The target is a Thiamine S protein from Bacteroidota, or possibly one domain of it. Its binding site spans short helical stretches, strands bordered by an acidic loop, and a glycine-rich C-terminal tail.

Target sequence: MATVIIPTPLRKFTDQQASVKLDAETVQAAIDRLIELYPVLAQHLLDKEGQVRAFVRIFLEDEDILALDGPNTALKSDSTLSIIPAIAGGIDL

Starting antibody Fv: VH: QVQLVQSGAEVKKPGASVKVSCKASGYTSKIYIFHWVRQAPGQGLEWMGYIDPFDGDTNYHQNFKDRVTMTRDTSISTAYMELSRLRSDDTAVYYCAREDLLEDYYNFLDPWGQGTTVTVSS VL: DIVMSQSPSSLSASVGDRVTITCKSSQSLYSSFFEDNVFAWYQQKPGKSPKLLIYWADDRASGVPDRFSGSGSGTDFTLTISSLQPEDFATYYCQQARGPITFGQGTKLEIK

Computed backbone of the complex, before any changes:
């Protein structure tokens, strides 16, 4: 099962869980499974077209998935994903 | 426990440049941001910008963007801030501070380095 | 930039007093994305670097005594020290991160 690390400001939407374990073959499948488990996250992570919001970054281990295959990036059973919304000093949300 | 240790005090003449370093210790993740904040004598805090150590992406406050360069060396967990074309009103204590993107203080700065005093005088 | 205005600029108080410091922002600091205010308080003792006291407007940072509390939302925020101690002599800064980071001008707290 891959592990999705939930940053502190989003944990109120995941029952205070710092991480969520799930089965997925790709990053996109992992995000879809995460939203199945915690539907409120959809409005925080996805735009109205169902795509990950531009200001949300996703890392596989320590690599931004945009430097890999993006949403199609393959996962292993020991993969760790990190979800990083906009950072301090950035554009207003 | 993460600590930020900065390089020592600098004395510079107007027109010179200064490069301050900030080394993180006790860090186990690459998911953090280095911020730089300065404080002129007897004054408040002024945010200068940040560097994302993952890809080297920077965001500079408008007041500094034509004179500041922030870089990093991930192999030694160190961030750098270089300020060029110094003038007397750049005399200040320069702090680095961390934003931890996965821990309790997301969007806020903890810890801070000890500060580096830069004195610009003719 | 979002302007952060602190009041008062300085004050003197005795040990045991209740102290209130306010900070007003030029625009709302509430983020619908985070469902919270992107606002913090910092303490800076003479000759030292700032230390995070309060984050998300009302959450105490680790190791901060419970006599420190934060409150407020939107544009109006308050730091309260319920029973002032001698070690609380410091300058206090508010900070927003709703946009490019800005700090208040500081409030210097002196112990009588």
């Amino acid at each position: 099962m891959a592990t999705v690390i939930i940053p502190t400001p989003l944990r109120k939407f995941t029952d205070q869980q710092a991480s969520v374990k799930l089965d997925a073959e790709t990053v996109q499948a992992a995000i879809d499974r995460l939203i199945e488990l915690y539907p409120v996250l959809a409005q925080h992570l996805l735009d109205k077209e169902g795509q990950v919001r531009a200001f949300v970054r996703i890392f596989l281990e320590d690599e931004d998935i945009l430097a890999l295959d993006g949403p199609n990036t393959a996962l292993k059973s020991d993969s760790t994903l990190s979800i990083i919304p906009a950072i301090a000093g950035g554009i207003d949300l | 426990q993460v600590q930020l240790v900065q390089s020592g005090a600098e004395v510079k003449k107007p027109g010179a440049s200064v490069k301050v370093s900030c080394k993180a210790s006790g860090y186990t993740s690459k998911i953090y941001i280095f911020h730089w904040v300065r404080q002129a004598p007897g004054q408040g805090l002024e945010w200068m910008g940040y560097i994302d150590p993952f890809d080297g992406d920077t965001n500079y406050h408008q007041n500094f963007k034509d004179r500041v360069t922030m870089t990093r060396d991930t192999s030694i967990s160190t961030a750098y801030m270089e300020l060029s074309r110094l003038r007397s009103d750049d005399t200040a204590v320069y702090y680095c501070a961390r934003e931890d993107l996965l821990e309790d203080y997301y969007n806020f700065l903890d810890p801070w380095g000890q500060g580096t005093t830069v004195t610009v005088s003719s | 930039d979002i302007v952060m205005s602190q009041s008062p600029s300085s004050l003197s108080a005795s040990v045991g007093d209740r102290v209130t410091i306010t900070c007003k922002s030029s625009q709302s600091l509430y983020s619908s994305f985070f469902e919270d205010n992107v606002f913090a308080w910092y303490q800076q003792k003479p000759g030292k670097s700032p230390k995070l006291l309060i984050y998300w407007a009302d959450d105490r940072a680790s190791g901060v005594p419970d006599r420190f509390s934060g409150s407020g939302s939107g544009t109006d925020f308050t730091l309260t020290i319920s029973s002032l101690q001698p070690e609380d002599f410091a300058t206090y800064y508010c900070q927003q991160a709703r946009g490019p980071i800005t700090f208040g001008q500081g409030t210097k707290l002196e112990i009588k």

Residues are numbered sequentially along each chain. All structures and binding changes are computed, not measured. Each design is built on and compared with the best so far, called the baseline.

What happens to binding with light-chain Phe34 to Trp, Asp36 to Glu and Pro100 to Tyr? Phe34 rests against target Pro9 and Leu93, while the others graze target Lys12 and Gly89, respectively.

Predicted binding deteriorates, so the starting design stays. The variant cannot be placed reliably on the target, leaving the cause unknown.

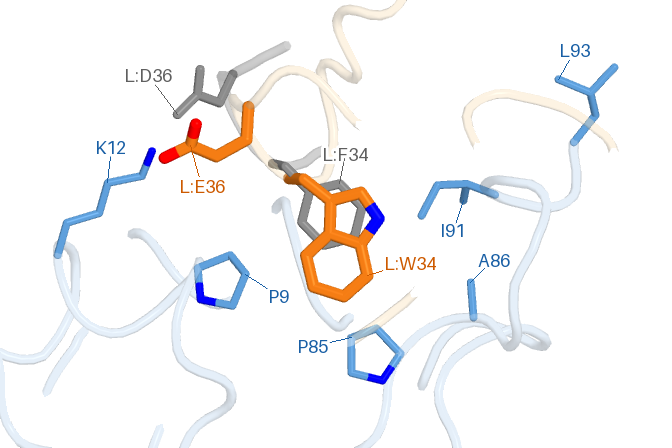
Light-chain Phe34 to Trp and Asp36 to Glu near target Pro9 and Lys12, with old side chains gray, new ones orange and target residues blue. Throughout, dashed lines are the polar contacts of just the one model drawn; the text counts only contacts that most of the models share.

Do heavy-chain Phe54 to His and light-chain Phe33 to His strengthen or weaken the complex? The first ring touches target Phe59, and the second target Leu10, His44, Phe55, Pro85 and Leu93.

They are predicted to do neither and are dropped. The histidines keep most of these contacts, though not target Leu10, suggesting that another flat ring can substitute.

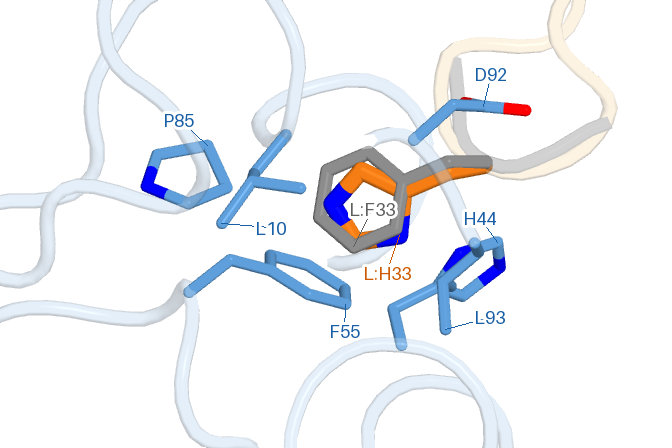
Light-chain Phe33 to His near target Leu10, His44 and Phe55.

Are heavy-chain Asp52 to Phe and Phe54 to Tyr harmful or helpful? Asp52 forms a salt bridge with target Arg57, and Phe54 lies against target Phe59.

Very helpful, according to the prediction, and this becomes the baseline. Phe52 trades the salt bridge for packing against target Phe59 and Leu93. Tyr54 keeps its ring contact and hydrogen-bonds to target Glu63 and the Asp64 backbone. Burying hydrophobic surface and offering the acidic loop a hydroxyl may both contribute.

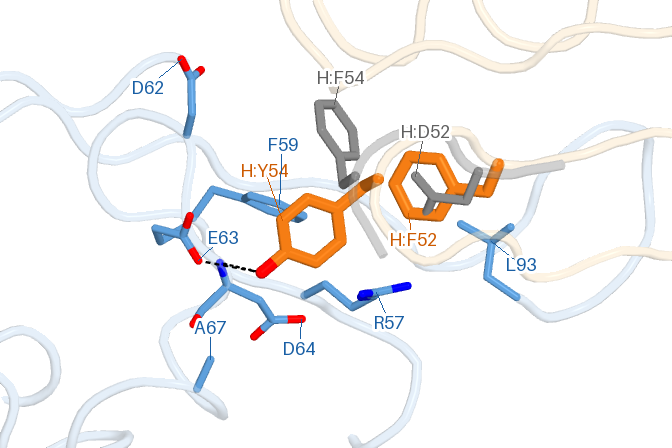
Heavy-chain Asp52 to Phe and Phe54 to Tyr near target Arg57, Phe59, Glu63 and Asp64.

How should a design with light-chain Phe33 to Met and Pro100 to Met rank? Phe33 contacts target Leu10, His44, Phe55 and Pro85, and Pro100 now meets target Ile91.

Level with the baseline in predicted binding, so neither mutation is kept. Met33 retains target Phe55 and Pro85 and its own backbone hydrogen bond to target His44, so a ring seems dispensable.

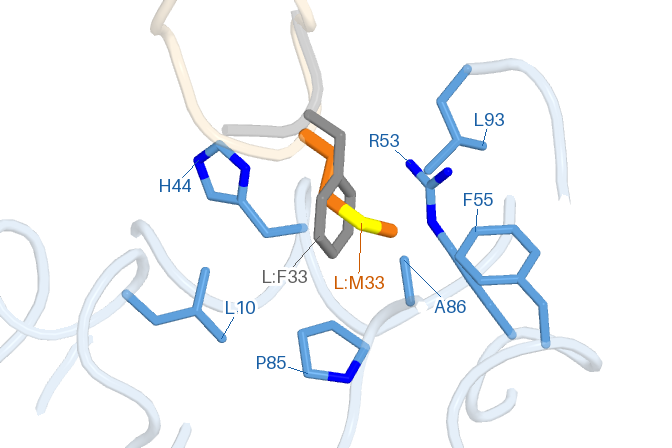
Light-chain Phe33 to Met near target His44, Phe55 and Pro85.

What happens with heavy-chain Tyr54 to His and light-chain Pro100 to Thr? The tyrosine bonds to target Glu63 and Asp64, and the proline touches target Ile91.

Binding is expected to deteriorate, and the baseline stands. His54 contacts target Phe59 and Asp62 but makes neither hydrogen bond, perhaps for lack of reach. Thr100 only brushes target Gly89.

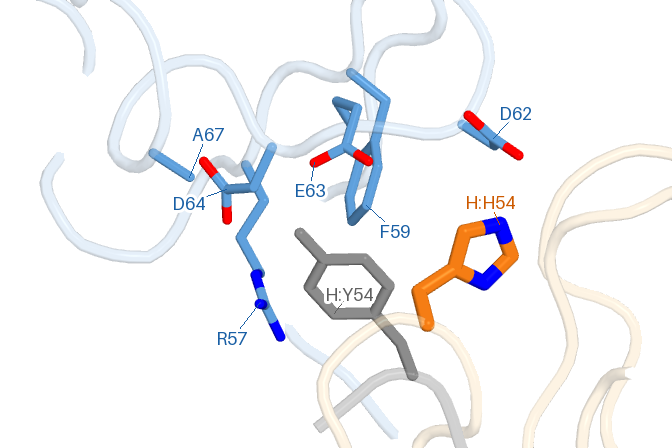
Heavy-chain Tyr54 to His near target Phe59, Asp62 and Glu63.

Do heavy-chain Tyr50 to Leu, Phe52 to Glu and Tyr106 to Ile strengthen or weaken the complex? Tyr50 lies along the target's tail, Phe52 meets target Phe59 and Leu93, and Tyr106 covers target Pro9 and Pro85 while bonding to nearby backbone.

They weaken the modelled complex and are discarded. Glu52 pairs with target Arg57, but Ile106 has no hydroxyl for the backbone bonds, and heavy-chain Tyr54 loses its hydrogen bonds too. The salt bridge probably cannot repay these losses.

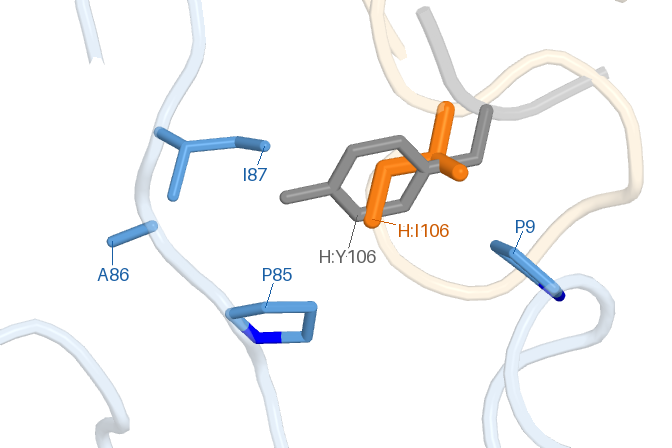
Heavy-chain Tyr106 to Ile near target Pro9 and Pro85.

Are heavy-chain Tyr54 to Phe and light-chain Glu35 to Asp harmful or helpful? Tyr54 bonds to the acidic loop, while Glu35 touches target Phe13 and hydrogen-bonds to target His44.

Very harmful to predicted binding, so the baseline remains. Phe54 keeps only a contact with target Asp64, and Asp35 only its backbone bond to target Lys12. The missing hydroxyl and the shorter acid could each be responsible.

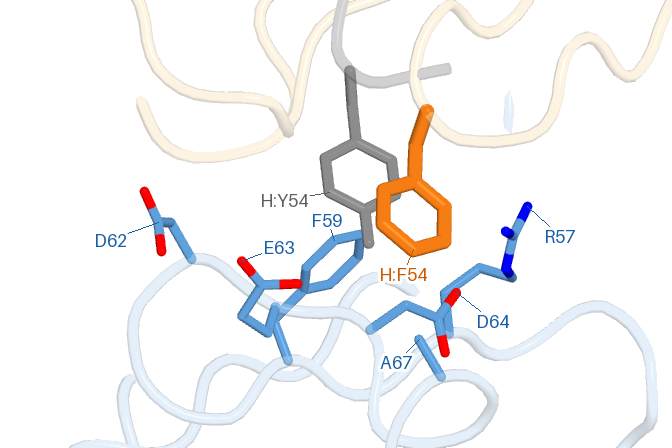
Heavy-chain Tyr54 to Phe near target Glu63 and Asp64.

Where should a design with light-chain Phe34 to Tyr and Asp36 to Ile rank? Phe34 sits against target Pro9 and Pro85, and Asp36 skims target Lys12.

Below the baseline in computed binding, so it is set aside. Tyr34 keeps those contacts and adds target Leu93, Ile36 remains peripheral, and contacts along the tail shift. None of this clearly explains the decline.

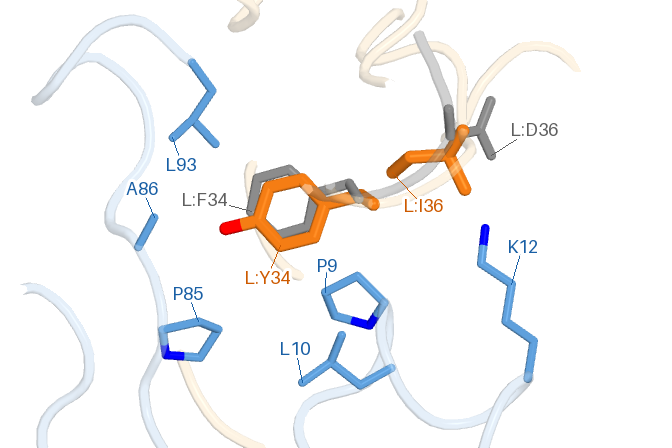
Light-chain Phe34 to Tyr and Asp36 to Ile near target Pro9, Lys12 and Pro85.

What happens when heavy-chain Tyr54 to His accompanies light-chain Phe34 to Tyr? The existing residues engage the acidic loop and target Pro9 and Pro85, respectively.

Predicted binding falls, and neither mutation is retained. His54 bonds to the backbone of target Asp62, and Tyr34 to that of target Ala86. These gains apparently fail to replace the bonds to target Glu63 and Asp64.

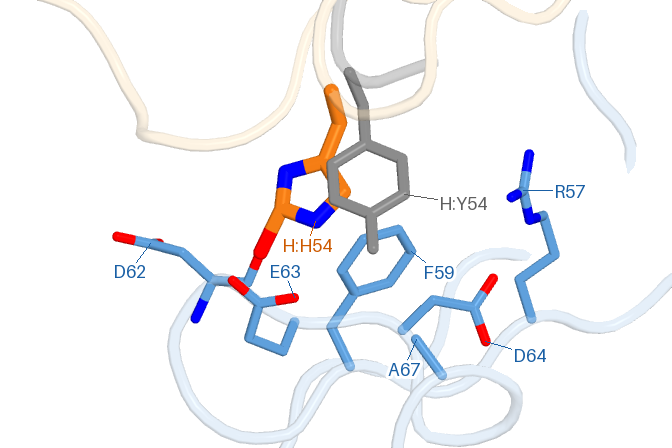
Heavy-chain Tyr54 to His near target Asp62, Glu63 and Asp64.

Do heavy-chain Asn59 to Ile and Leu101 to Glu, with light-chain Arg98 to Leu, strengthen or weaken the complex? In order, the originals touch target Ile91, Ile84 and, faintly, Gly90.

They are predicted to weaken it greatly and are dropped. No trustworthy binding arrangement emerges. Placing a charge against hydrophobic target Ile84 could be costly, but that is conjecture.

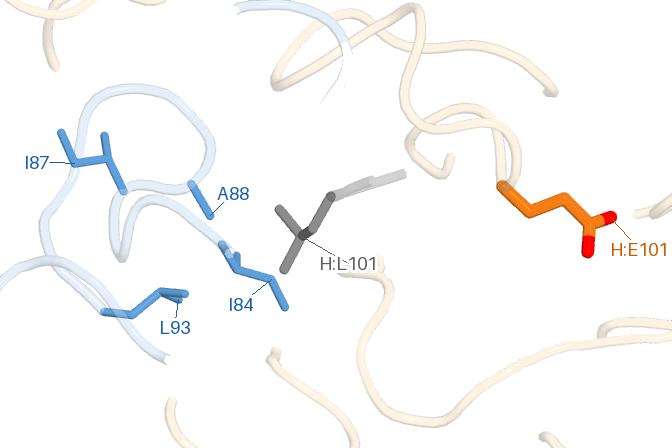
Heavy-chain Leu101 to Glu, overlaid on the baseline's pose, near target Ile84 and Ile87.

Are heavy-chain Lys30 to Arg and Asn107 to Phe harmful or helpful? Lys30 has no lasting contact in this baseline, and Asn107 only grazes target Ile87, Gly89 and Gly90.

Helpful, the prediction suggests, and both enter the baseline. Phe107 packs against target Ala86, Ile87 and Ala88, while Arg30 just reaches target Asp62. A large ring plausibly suits this nonpolar stretch, though its effect is not isolated.

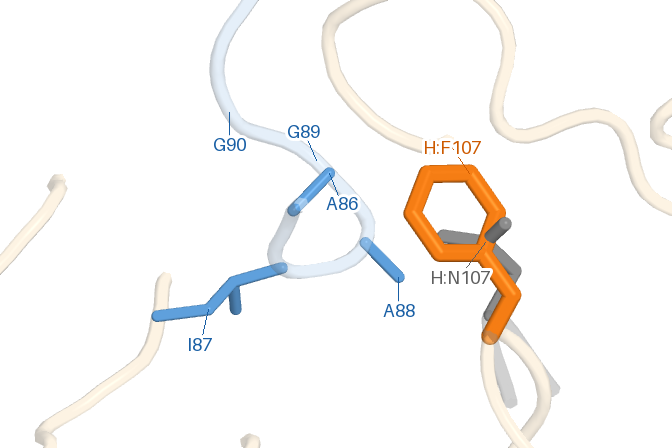
Heavy-chain Asn107 to Phe near target Ala86, Ile87 and Ala88.

How should a design with heavy-chain Asp57 to Glu, Asp104 to Pro and Tyr105 to Asn rank? Asp104 brushes target Thr8 and Arg11, and the others make no consistent contact.

Above the baseline in predicted binding, so it takes over. The longer Glu57 forms a salt bridge with target Arg57, and the Pro104 backbone hydrogen-bonds to target Thr8. Asn105 remains unengaged. Charge pairing and a stiffer loop may both help.

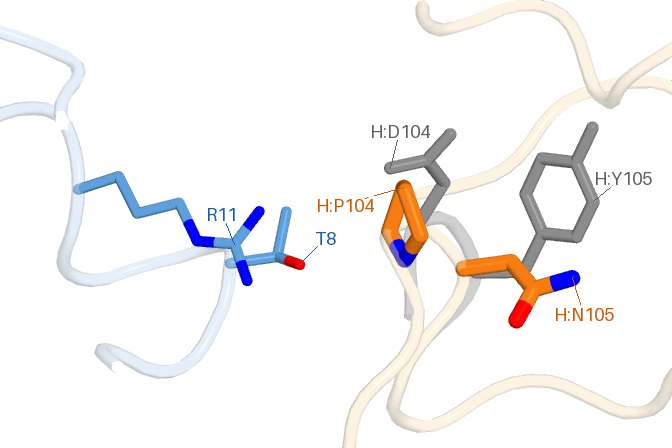
Heavy-chain Asp104 to Pro and Tyr105 to Asn near target Thr8 and Arg11.

What happens with heavy-chain Tyr106 to Glu and Phe107 to Leu, plus light-chain Ile101 to Phe? Tyr106 covers target Pro7, Pro9 and Pro85 and bonds to the target Ala86 backbone. The others line the tail around target Ala88.

Predicted binding deteriorates sharply, and the baseline holds. Glu106 keeps only target Pro85, Leu107 loses target Ile87, and Phe101 loses target Gly89. Reduced nonpolar packing is the likely cost.

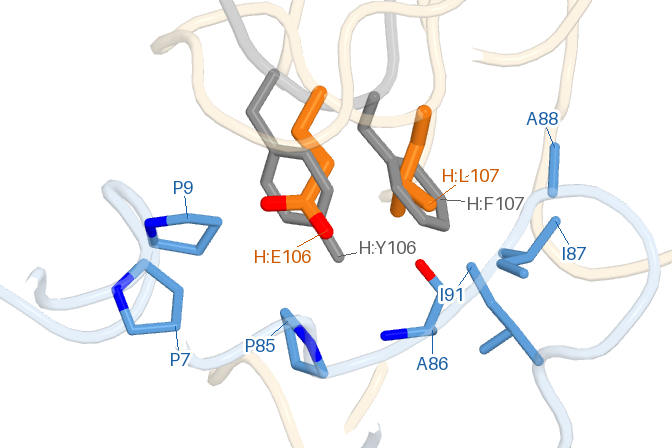
Heavy-chain Tyr106 to Glu and Phe107 to Leu near target Pro7, Pro9, Pro85 and Ile87.

Do light-chain Glu35 to Asn, Arg98 to Tyr and Pro100 to Trp strengthen or weaken the complex? Glu35 bonds to target Gln43 and His44, Arg98 pairs with target Asp92, and Pro100 skims target Gly89.

They weaken the predicted complex considerably and are discarded. Tyr98 gains hydrogen bonds to target Leu93 but forfeits the salt bridge, Asn35 loses the bonds to target Gln43 and His44, and Trp100 adds little contact. The polar losses probably dominate.

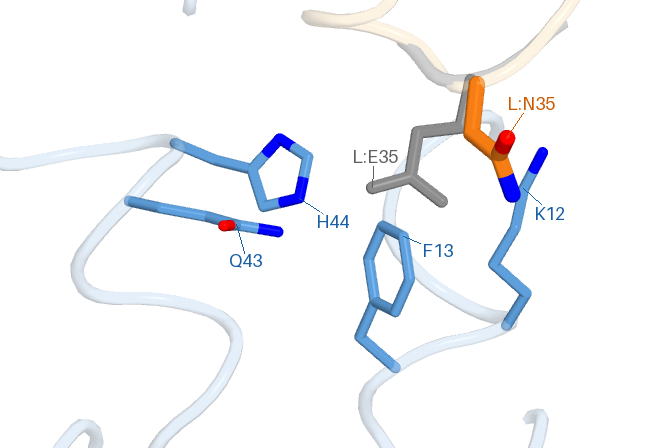
Light-chain Glu35 to Asn near target Phe13, Gln43 and His44.

Are heavy-chain Phe52 to Ala and light-chain Arg98 to Tyr harmful or helpful? Phe52 now nestles against target Arg57, Phe59 and Ile87, while Arg98 pairs with target Asp92.

Very harmful, by prediction, so neither is kept. Ala52 loses its hold on the target, and Tyr98 exchanges the salt bridge for contact with target Leu93. Heavy-chain Tyr54 loses its hydrogen bonds, as it does beside Glu52, suggesting that Phe52 helps position it.

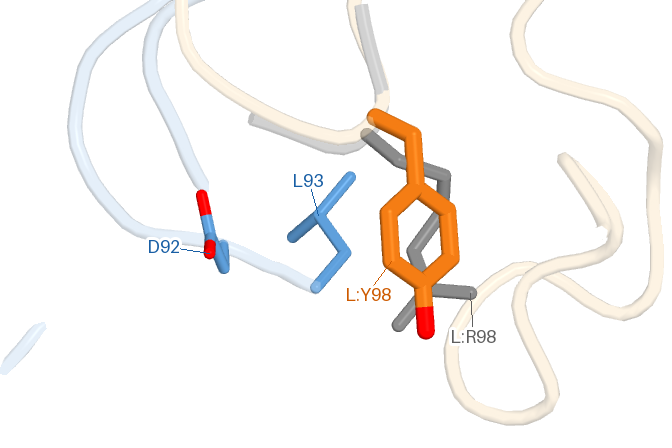
Light-chain Arg98 to Tyr near target Asp92 and Leu93.

The best design carries heavy-chain Lys30 to Arg, Asp52 to Phe, Phe54 to Tyr, Asp57 to Glu, Asp104 to Pro, Tyr105 to Asn and Asn107 to Phe. It is predicted to bind far better than the start, with a confidently modelled interface.

Final sequence: VH: QVQLVQSGAEVKKPGASVKVSCKASGYTSRIYIFHWVRQAPGQGLEWMGYIFPYDGETNYHQNFKDRVTMTRDTSISTAYMELSRLRSDDTAVYYCAREDLLEPNYFFLDPWGQGTTVTVSS VL: DIVMSQSPSSLSASVGDRVTITCKSSQSLYSSFFEDNVFAWYQQKPGKSPKLLIYWADDRASGVPDRFSGSGSGTDFTLTISSLQPEDFATYYCQQARGPITFGQGTKLEIK

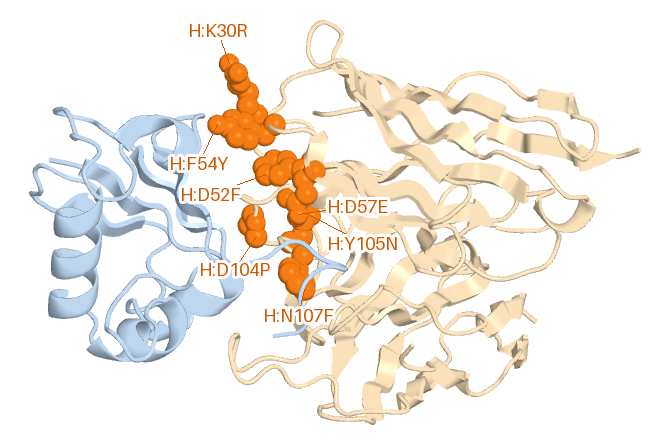
The final complex, with the target pale blue, the binder pale orange and mutated side chains as orange spheres.

Although the mutations come in groups, the predictions favor a recognizable pattern of heavy-chain aromatics: Phe52 against target Phe59, Tyr54 bonding to the acidic loop, Tyr106 over the target's prolines and Phe107 along its tail. Around these, they favor heavy-chain Glu57 facing target Arg57, nonpolar heavy-chain Leu101 at target Ile84, light-chain Glu35 reaching target His44 and light-chain Arg98 opposite target Asp92. Light-chain position 33 appears tolerant. They disfavor shrinking the key aromatics, removing their hydroxyls, shortening light-chain Glu35 and placing acids against nonpolar patches.